# Nanobody substitutions against an acyl carrier protein

The target is the Act minimal PKS acyl carrier protein from Amycolatopsis cihanbeyliensis.

Target sequence: MRTFTFADLQDALDASLGAGNAIPLYEHNLDTTYDELGVDSLTLYELVTRIQDNFAVAVTDDQVDQMTTPRRTLDTVNARLADGAETTA

Starting nanobody, numbered sequentially: QVQLVESGGGLVQAGGSLRLSCAASGNIFRLLRVGWYRQTPGSQRELVATILLSFRSSAGNTNYVDSVKGRFTISGDNAKNTVYLQMSSLKPEDTAVYYCNLYGWNSESRQLGEYWGQGTQVTVSS

Predicted complex (target, then binder):
């Protein structure tokens, strides 16, 4: 069974931010909003695009609007992976 | 398909004003980053202004090339999927084809996309 982990989220965020723009995630900031973390809206949508491609998962427009924190991102992606009748390896 | 419709270009006397508009049609859920570029014949396309739009606050982060600071203002309206460039105190050196560029979330594909307009001519007479 495929899951979307904390490490997966950090890797996707790093890739979306580009070199030299790291924003490290910790347990204590999982409920901090992306705005407060310094992740702008463009970076967030790049992150979502990357997650959908890498994990073969689709996220709805409303779900992206609700991804205001790293924890909500983890929860939403894992719920979509659990709900989907996907044919990934 | 997403299409960009540019308007507001034309001929204006030096010192005058124009307002360019760029509206996205199709299935764009959010405009995220938009910009205006300009190009004269024989030159590379030059960035004029960009804005990073926020759906949580009304304020966007703007950036301008030095030659237009204080004269041009970029703004966006996600409710209309439209971006604007207000140009004032126009100079003959502002004569160019102006292109809008946007990054937006496409609700049909559920992916970020980049789109370009076809360009609108701005001519500033001395």
């Amino acid at each position: 069974m495929r899951t979307f982990t904390f490490a997966d989220l950090q890797d996707a965020l790093d890739a979306s931010l580009g070199a030299g723009n790291a924003i490290p995630l910790y347990e204590h900031n999982l409920d901090t909003t992306y705005d407060e973390l310094g992740v702008d809206s463009l970076t967030l949508y790049e992150l979502v695009t990357r997650i959908q491609d890498n994990f073969a998962v689709a996220v709805t427009d409303d779900q992206v609007d609700q991804m205001t924190t790293p924890r909500r991102t983890l929860d939403t992606v894992n719920a979509r992976l659990a709900d989907g009748a996907e044919t990934t390896a | 398909q997403v299409q960009l419709v540019e308007s507001g270009g034309g001929l204006v006397q030096a010192g005058g004003s124009l307002r360019l508009s760029c509206a996205a049609s199709g299935n764009i859920f959010r405009l995220l980053r938009v910009g205006w570029y300009r190009q004269t014949p024989g030159s590379q396309r030059e960035l004029v202004a960009t804005i990073l739009l926020s759906f949580r606050s009304s304020a966007g982060n703007t950036n301008y090339v030095d030659s237009v600071k204080g004269r041009f203002t970029i703004s966006g309206d996600n409710a209309k999927n439209t971006v604007y460039l207000q140009m004032s105190s126009l100079k003959p050196e502002d004569t160019a084809v102006y292109y809008c560029n946007l990054y937006g979330w496409n609700s049909e594909s559920r992916q970020l996309g980049e789109y370009w307009g076809q360009g609108t001519q701005v001519t500033v007479s001395s």

All structures and outcomes here were predicted by a model, and none was measured experimentally.

## F29->R + R30->H

In the nanobody's CDR1, F29 lay against target D61 and D65, while R30 formed a salt bridge with D65. The candidate ranked lower than the starting design, which remained the reference, the best design so far. No reliable pose emerged to explain why.

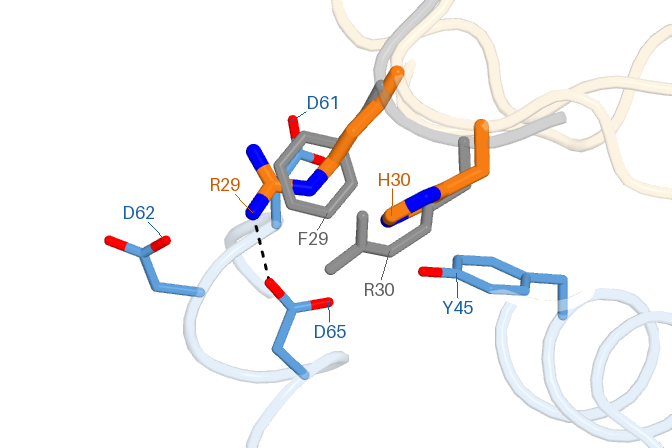
F29->R + R30->H near target D61 and D65, with old side chains gray, new ones orange and target residues blue. In every panel, a dashed line is a polar contact in that particular model; a bond that most other predictions lack is treated as absent in the text.

## F29->K + L32->Y

This pair replaced F29 and its CDR1 neighbor L32, which contacted target S41, L42 and Y45. Predicted affinity decreased. The model could not place the nanobody confidently, leaving the cause open.

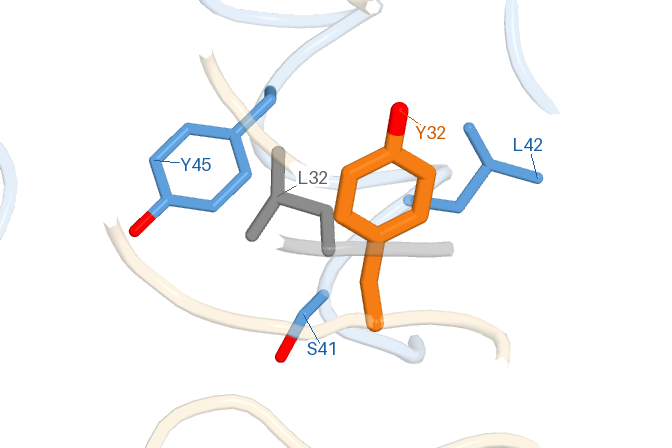
L32->Y beside target S41, L42 and Y45.

## R56->H + R110->P

R56 in CDR2 paired with target D35, and R110 in CDR3 made a backbone hydrogen bond to target Q52. Computed binding went down. The pose was uncertain, though histidine is usually uncharged and proline lacks a backbone NH, so either contact might have suffered.

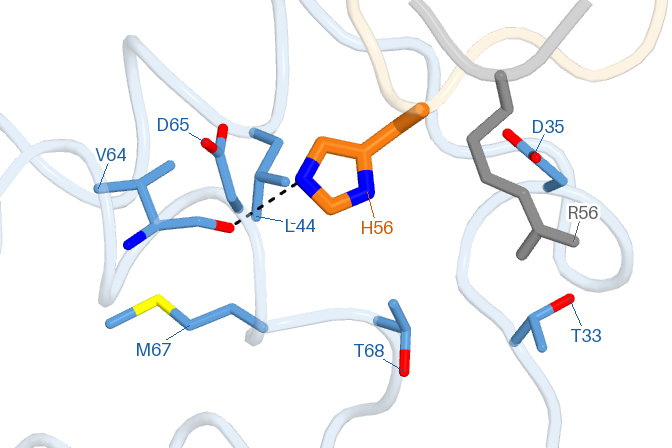
R56->H with target D35 and D65.

## F29->Y + R110->M

The ring against target D61 and D65 gained a hydroxyl, and the arginine near target Q52 became neutral. The candidate was inferior by the score, again without a dependable pose to interpret.

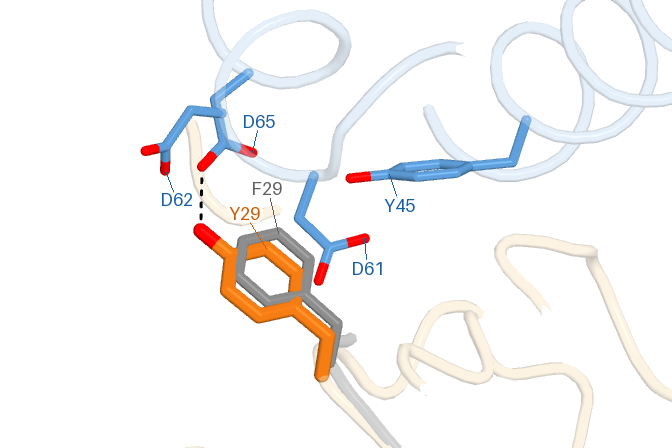
F29->Y near target D61 and D65.

## L53->F + L112->I

L53 in CDR2 only grazed target S41, while L112 in CDR3 rested on target L42 and E46. Predicted affinity increased greatly, and this candidate became the reference.

F53 made a backbone-to-backbone hydrogen bond with target S41, and I112 added target Y45 to its contacts. Nanobody F55 reached target T68 and R56 bonded to the target's D65 backbone, while Y103 and R110 lost contacts. Isoleucine's branching may have suited the helix surface, but neither substitution was tried alone.

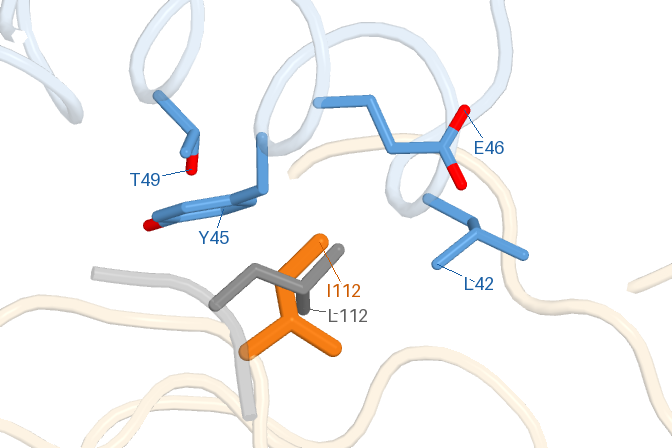
L112->I against target L42, Y45 and E46.

## F29->I + R56->G

In the new reference, F29 still covered target D61 and D65, and R56 hydrogen-bonded to the D65 backbone. The pair was expected to hurt. I29 reached only D61, G56 had no lasting contact, and nanobody S107 lost its hydrogen bond to D61. The smaller residues probably left this acidic patch less well held.

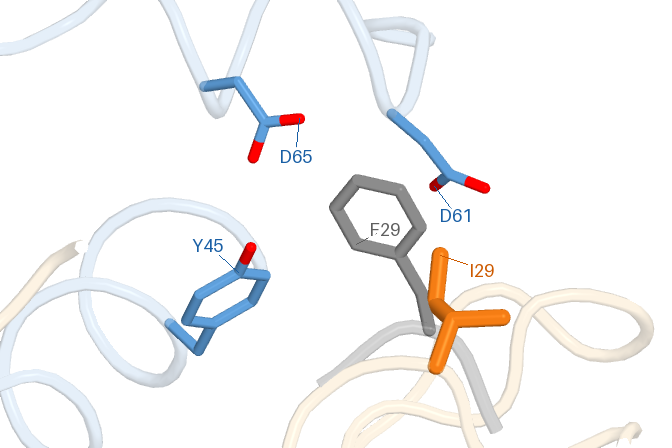
F29->I beside target D61 and D65.

## S54->K + F55->I

In CDR2, S54 brushed target D35 and S41, while F55 lay across target S41, L44, Y45, D65 and T68. The candidate ranked higher and took over as the reference.

K54 hardly touched S41, but I55 settled against target Y34, V39, D40, S41 and L44. A compact hydrophobic side chain seemed to suit this junction of loop and helix, although lysine's charge could also have helped near an acidic target.

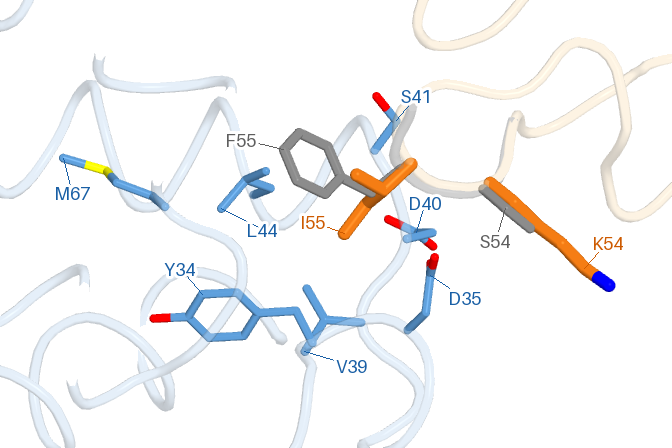
S54->K + F55->I near target Y34, V39, S41 and L44.

## F29->I + R56->G with K54 and I55

This pair returned on the updated reference, where F29 touched target D61 and D65, and R56 both leaned on D65 and bonded to its backbone. Computed binding went down. As before, both positions let go of D65 and nanobody S107 lost D61, suggesting that this patch still mattered.

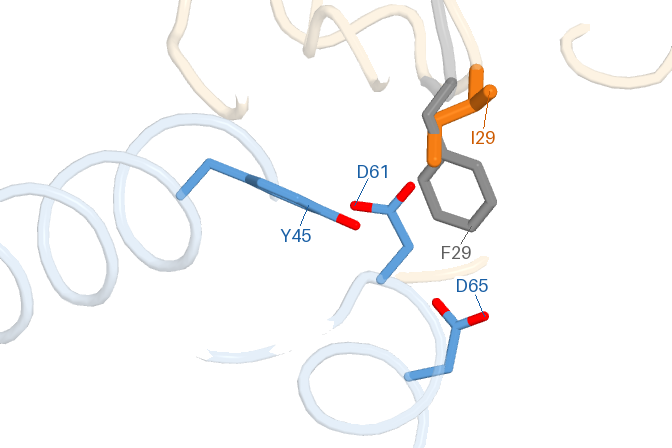
F29->I with target Y45, D61 and D65.

## R110->G + I112->L

R110 skimmed target Q52, A58 and V59, while I112 covered target L42, Y45 and E46. Predicted affinity decreased sharply. G110 made a backbone hydrogen bond to Q52, but L112 kept only L42, and nanobody I55 lost target V39. Glycine's flexibility and the reduced packing may both have loosened CDR3.

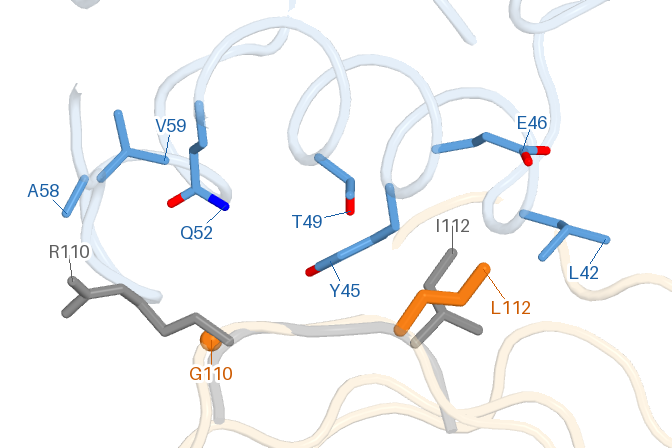
R110->G + I112->L along target L42, Y45, E46 and Q52.

## I55->S + I112->L

Both isoleucines were replaced: I55 by target Y34, V39 and L44, and I112 on target L42, Y45 and E46. The result was inferior by the score. This time L112 kept all those partners, whereas S55 barely reached the target and nanobody L52 and F53 lost contacts. That pointed toward small, polar serine leaving a hydrophobic site unfilled.

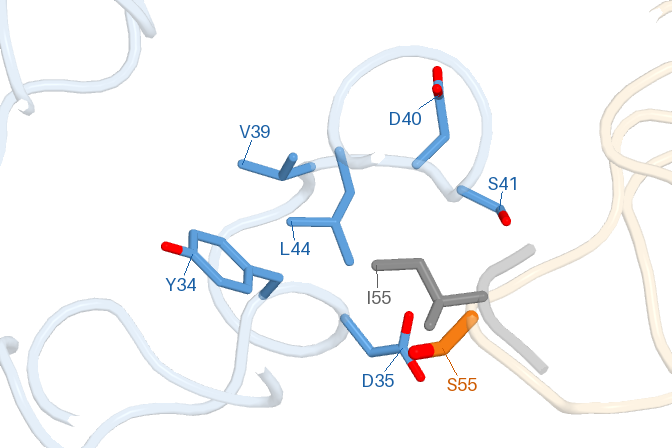
I55->S near target Y34, V39 and L44.

## S58->N + Q111->R

Neither S58 in CDR2 nor Q111 in CDR3 had a persistent target contact in the reference. Computed binding went up, and both substitutions were carried forward.

N58 still made no steady contact, but R111 formed a salt bridge with D53 on a target helix, and nanobody W105 gained target V48. The new charge pair was the likelier reason, though it was not isolated.

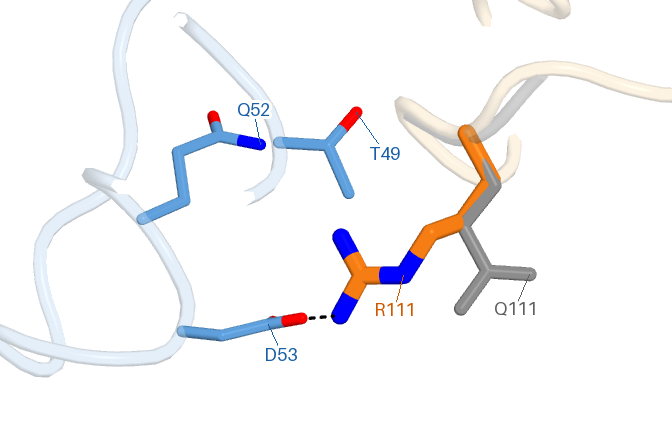
Q111->R beside target Q52 and D53.

## R30->L + S107->T

R30 lay on target Y45 and paired with D65, while S107 in CDR3 hydrogen-bonded to target D61. The candidate ranked far lower than the reference. L30 kept Y45 but could not form a salt bridge, and T107 scarcely met D61. Nanobody R56 picked up a salt bridge to D65, apparently too little compensation.

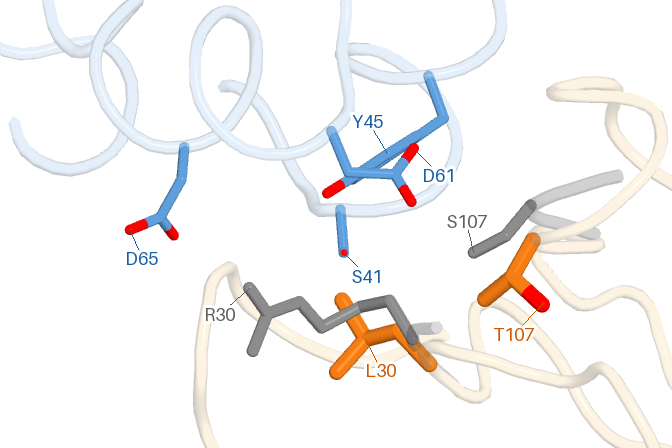
R30->L + S107->T near target Y45, D61 and D65.

## F29->L + I55->Y

F29 sat on target D61 and D65, and I55 nestled by target Y34, V39 and L44. These substitutions were expected to hurt badly. L29 lost D65, and nanobody S107 lost D61. Y55 kept L44 and made new hydrogen bonds, but left Y34 and V39 for target V64 and T68, perhaps because its ring was too bulky for isoleucine's site.

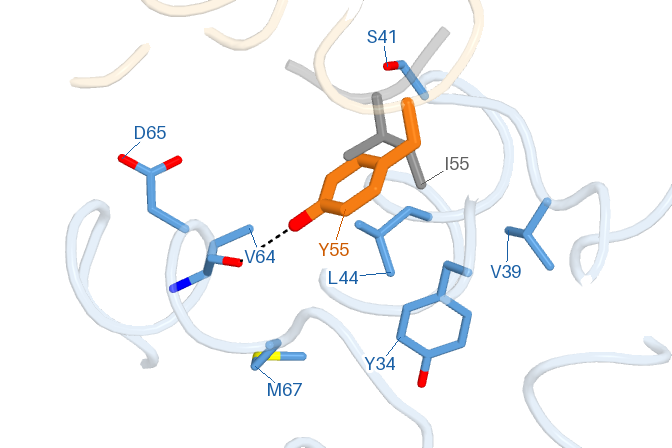
I55->Y among target Y34, V39, L44 and V64.

## R56->Y + I112->V

R56 held target D65, and I112 spanned target L42, Y45 and E46. Predicted affinity decreased. Y56 kept the hydrogen bond to the D65 backbone and touched target T68, while the shorter V112 lost L42 but gained a backbone hydrogen bond to target T49. Losing positive charge or hydrophobic reach could have outweighed those gains.

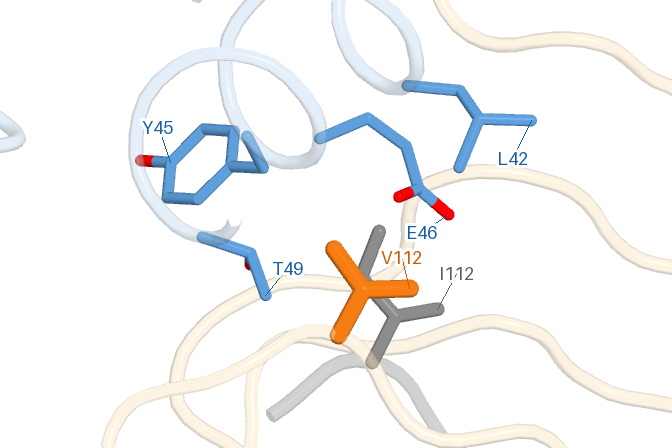
I112->V with target L42, Y45, E46 and T49.

## F53->M + K54->E

F53 bonded backbone to backbone with target S41, and K54 lightly touched target D35 and S41. Computed binding went down steeply. M53 preserved the bond, E54 stayed peripheral and nanobody R56 stopped packing against target D65. These modest shifts explained little, but repulsion between glutamate and the acidic target was plausible.

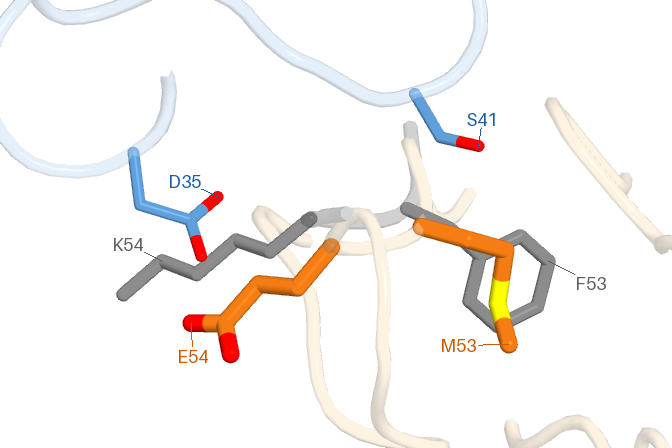
F53->M + K54->E near target D35 and S41.

## I55->K + R110->E

I55 filled the site by target Y34, V39 and L44, and R110 made a backbone hydrogen bond to target Q52. The candidate was far inferior by the score. E110 kept that bond, but K55 left the site for the target's D65 backbone, and nanobody F53 lost its bond to S41. Lost hydrophobic packing and added negative charge probably outweighed new salt bridges from nanobody R30 and R56.

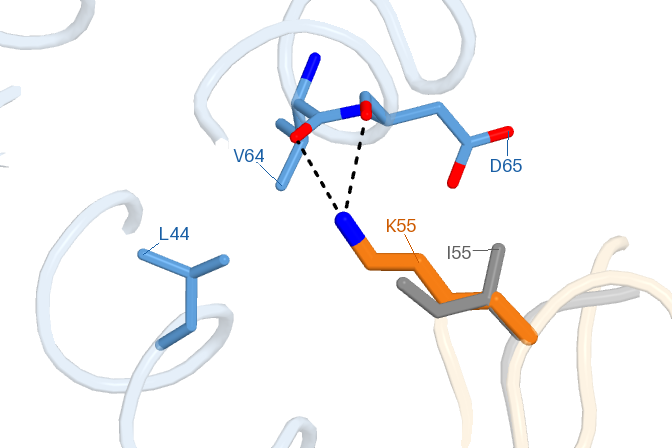
I55->K near target L44, V64 and D65, with the old nanobody laid onto the new pose.

## R56->Y + I112->F

Aromatic rings replaced R56, which held target D65, and I112, which covered target L42, Y45 and E46. This candidate ranked much lower. Y56 contacted only target T68 and F112 only E46, while nanobody I55 lost target V39. The rings may have fitted poorly together with the rest of the interface.

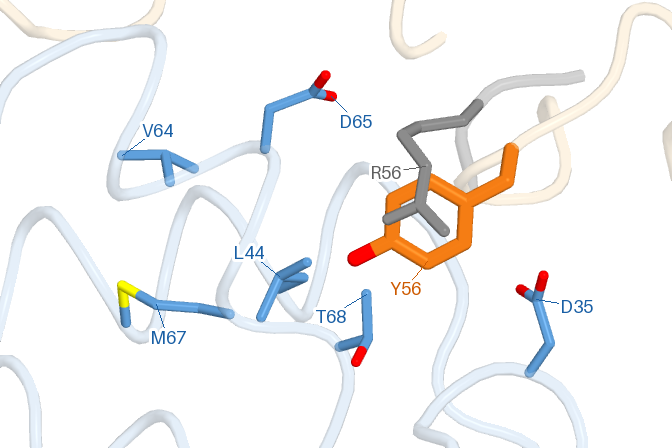
R56->Y with target D65 and T68.

## R30->D + L31->E

In CDR1, R30 contacted target Y45 and paired with D65, while L31 just grazed target S41. Predicted affinity decreased markedly. No trustworthy pose was found, but acidic side chains facing an acidic surface would be expected to be repelled.

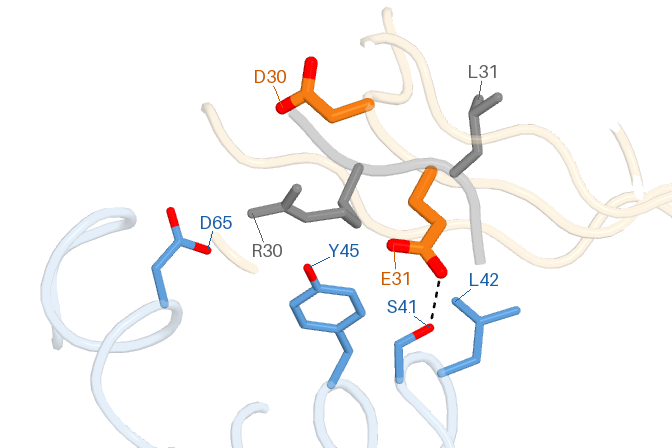
R30->D + L31->E near target S41, Y45 and D65.

## L32->A + R56->M

L32 pressed against target S41, L42 and Y45, and R56 engaged target D65. The pair was expected to hurt severely. Neither A32 nor M56 held a steady contact, nanobody F29 lost target D61 and D65, and I112 lost L42. Trimming the central leucine and removing arginine's hydrogen-bond donors likely unsettled the wider interface.

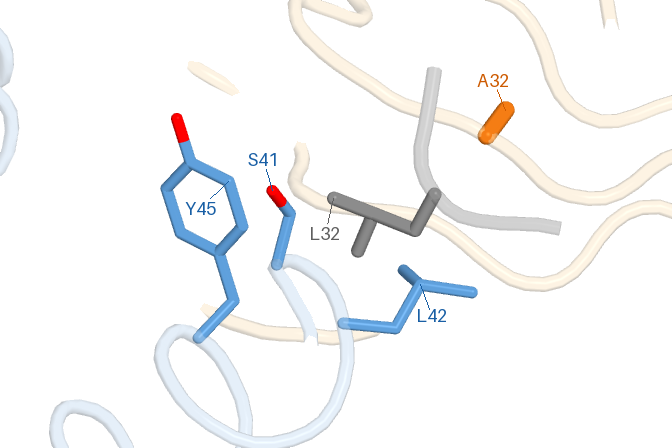
L32->A beside target S41, L42 and Y45.

## What the predictions favor

The best design combined L53->F + L112->I, S54->K + F55->I and S58->N + Q111->R. It ranked far higher than the start, with a moderately confident predicted interface.

Final sequence: QVQLVESGGGLVQAGGSLRLSCAASGNIFRLLRVGWYRQTPGSQRELVATILFKIRSNAGNTNYVDSVKGRFTISGDNAKNTVYLQMSSLKPEDTAVYYCNLYGWNSESRRIGEYWGQGTQVTVSS

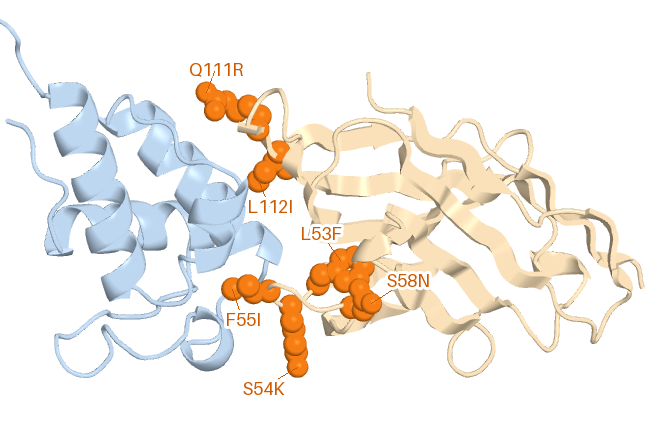
The final complex, with the target pale blue, the nanobody pale orange and side chains that differ from the start as orange spheres.

Because substitutions came in pairs, lessons about single positions are inferences. The predictions favor hydrophobic cover on the target helix bearing L42 and Y45, supplied by nanobody L32, L52, W105 and I112, with R33 also against L42. They favor compact, branched side chains at nanobody positions 112 and 55, the latter against target Y34, V39 and L44, with F53's backbone bonded to target S41.

Around that core, they favor positive charges and hydrogen-bond donors: nanobody R30 and R56 at target D65, W105 and S107 at D61, and R111 at D53. Nanobody F29 is worth keeping against D61 and D65, since every candidate that replaced it ranked lower.

The predictions argue against adding acidic residues to these loops, removing the arginines at 30 and 56, shrinking L32, or putting polar or bulky side chains at 55. New hydrogen bonds did not make up for lost hydrophobic fit in the computed ranking.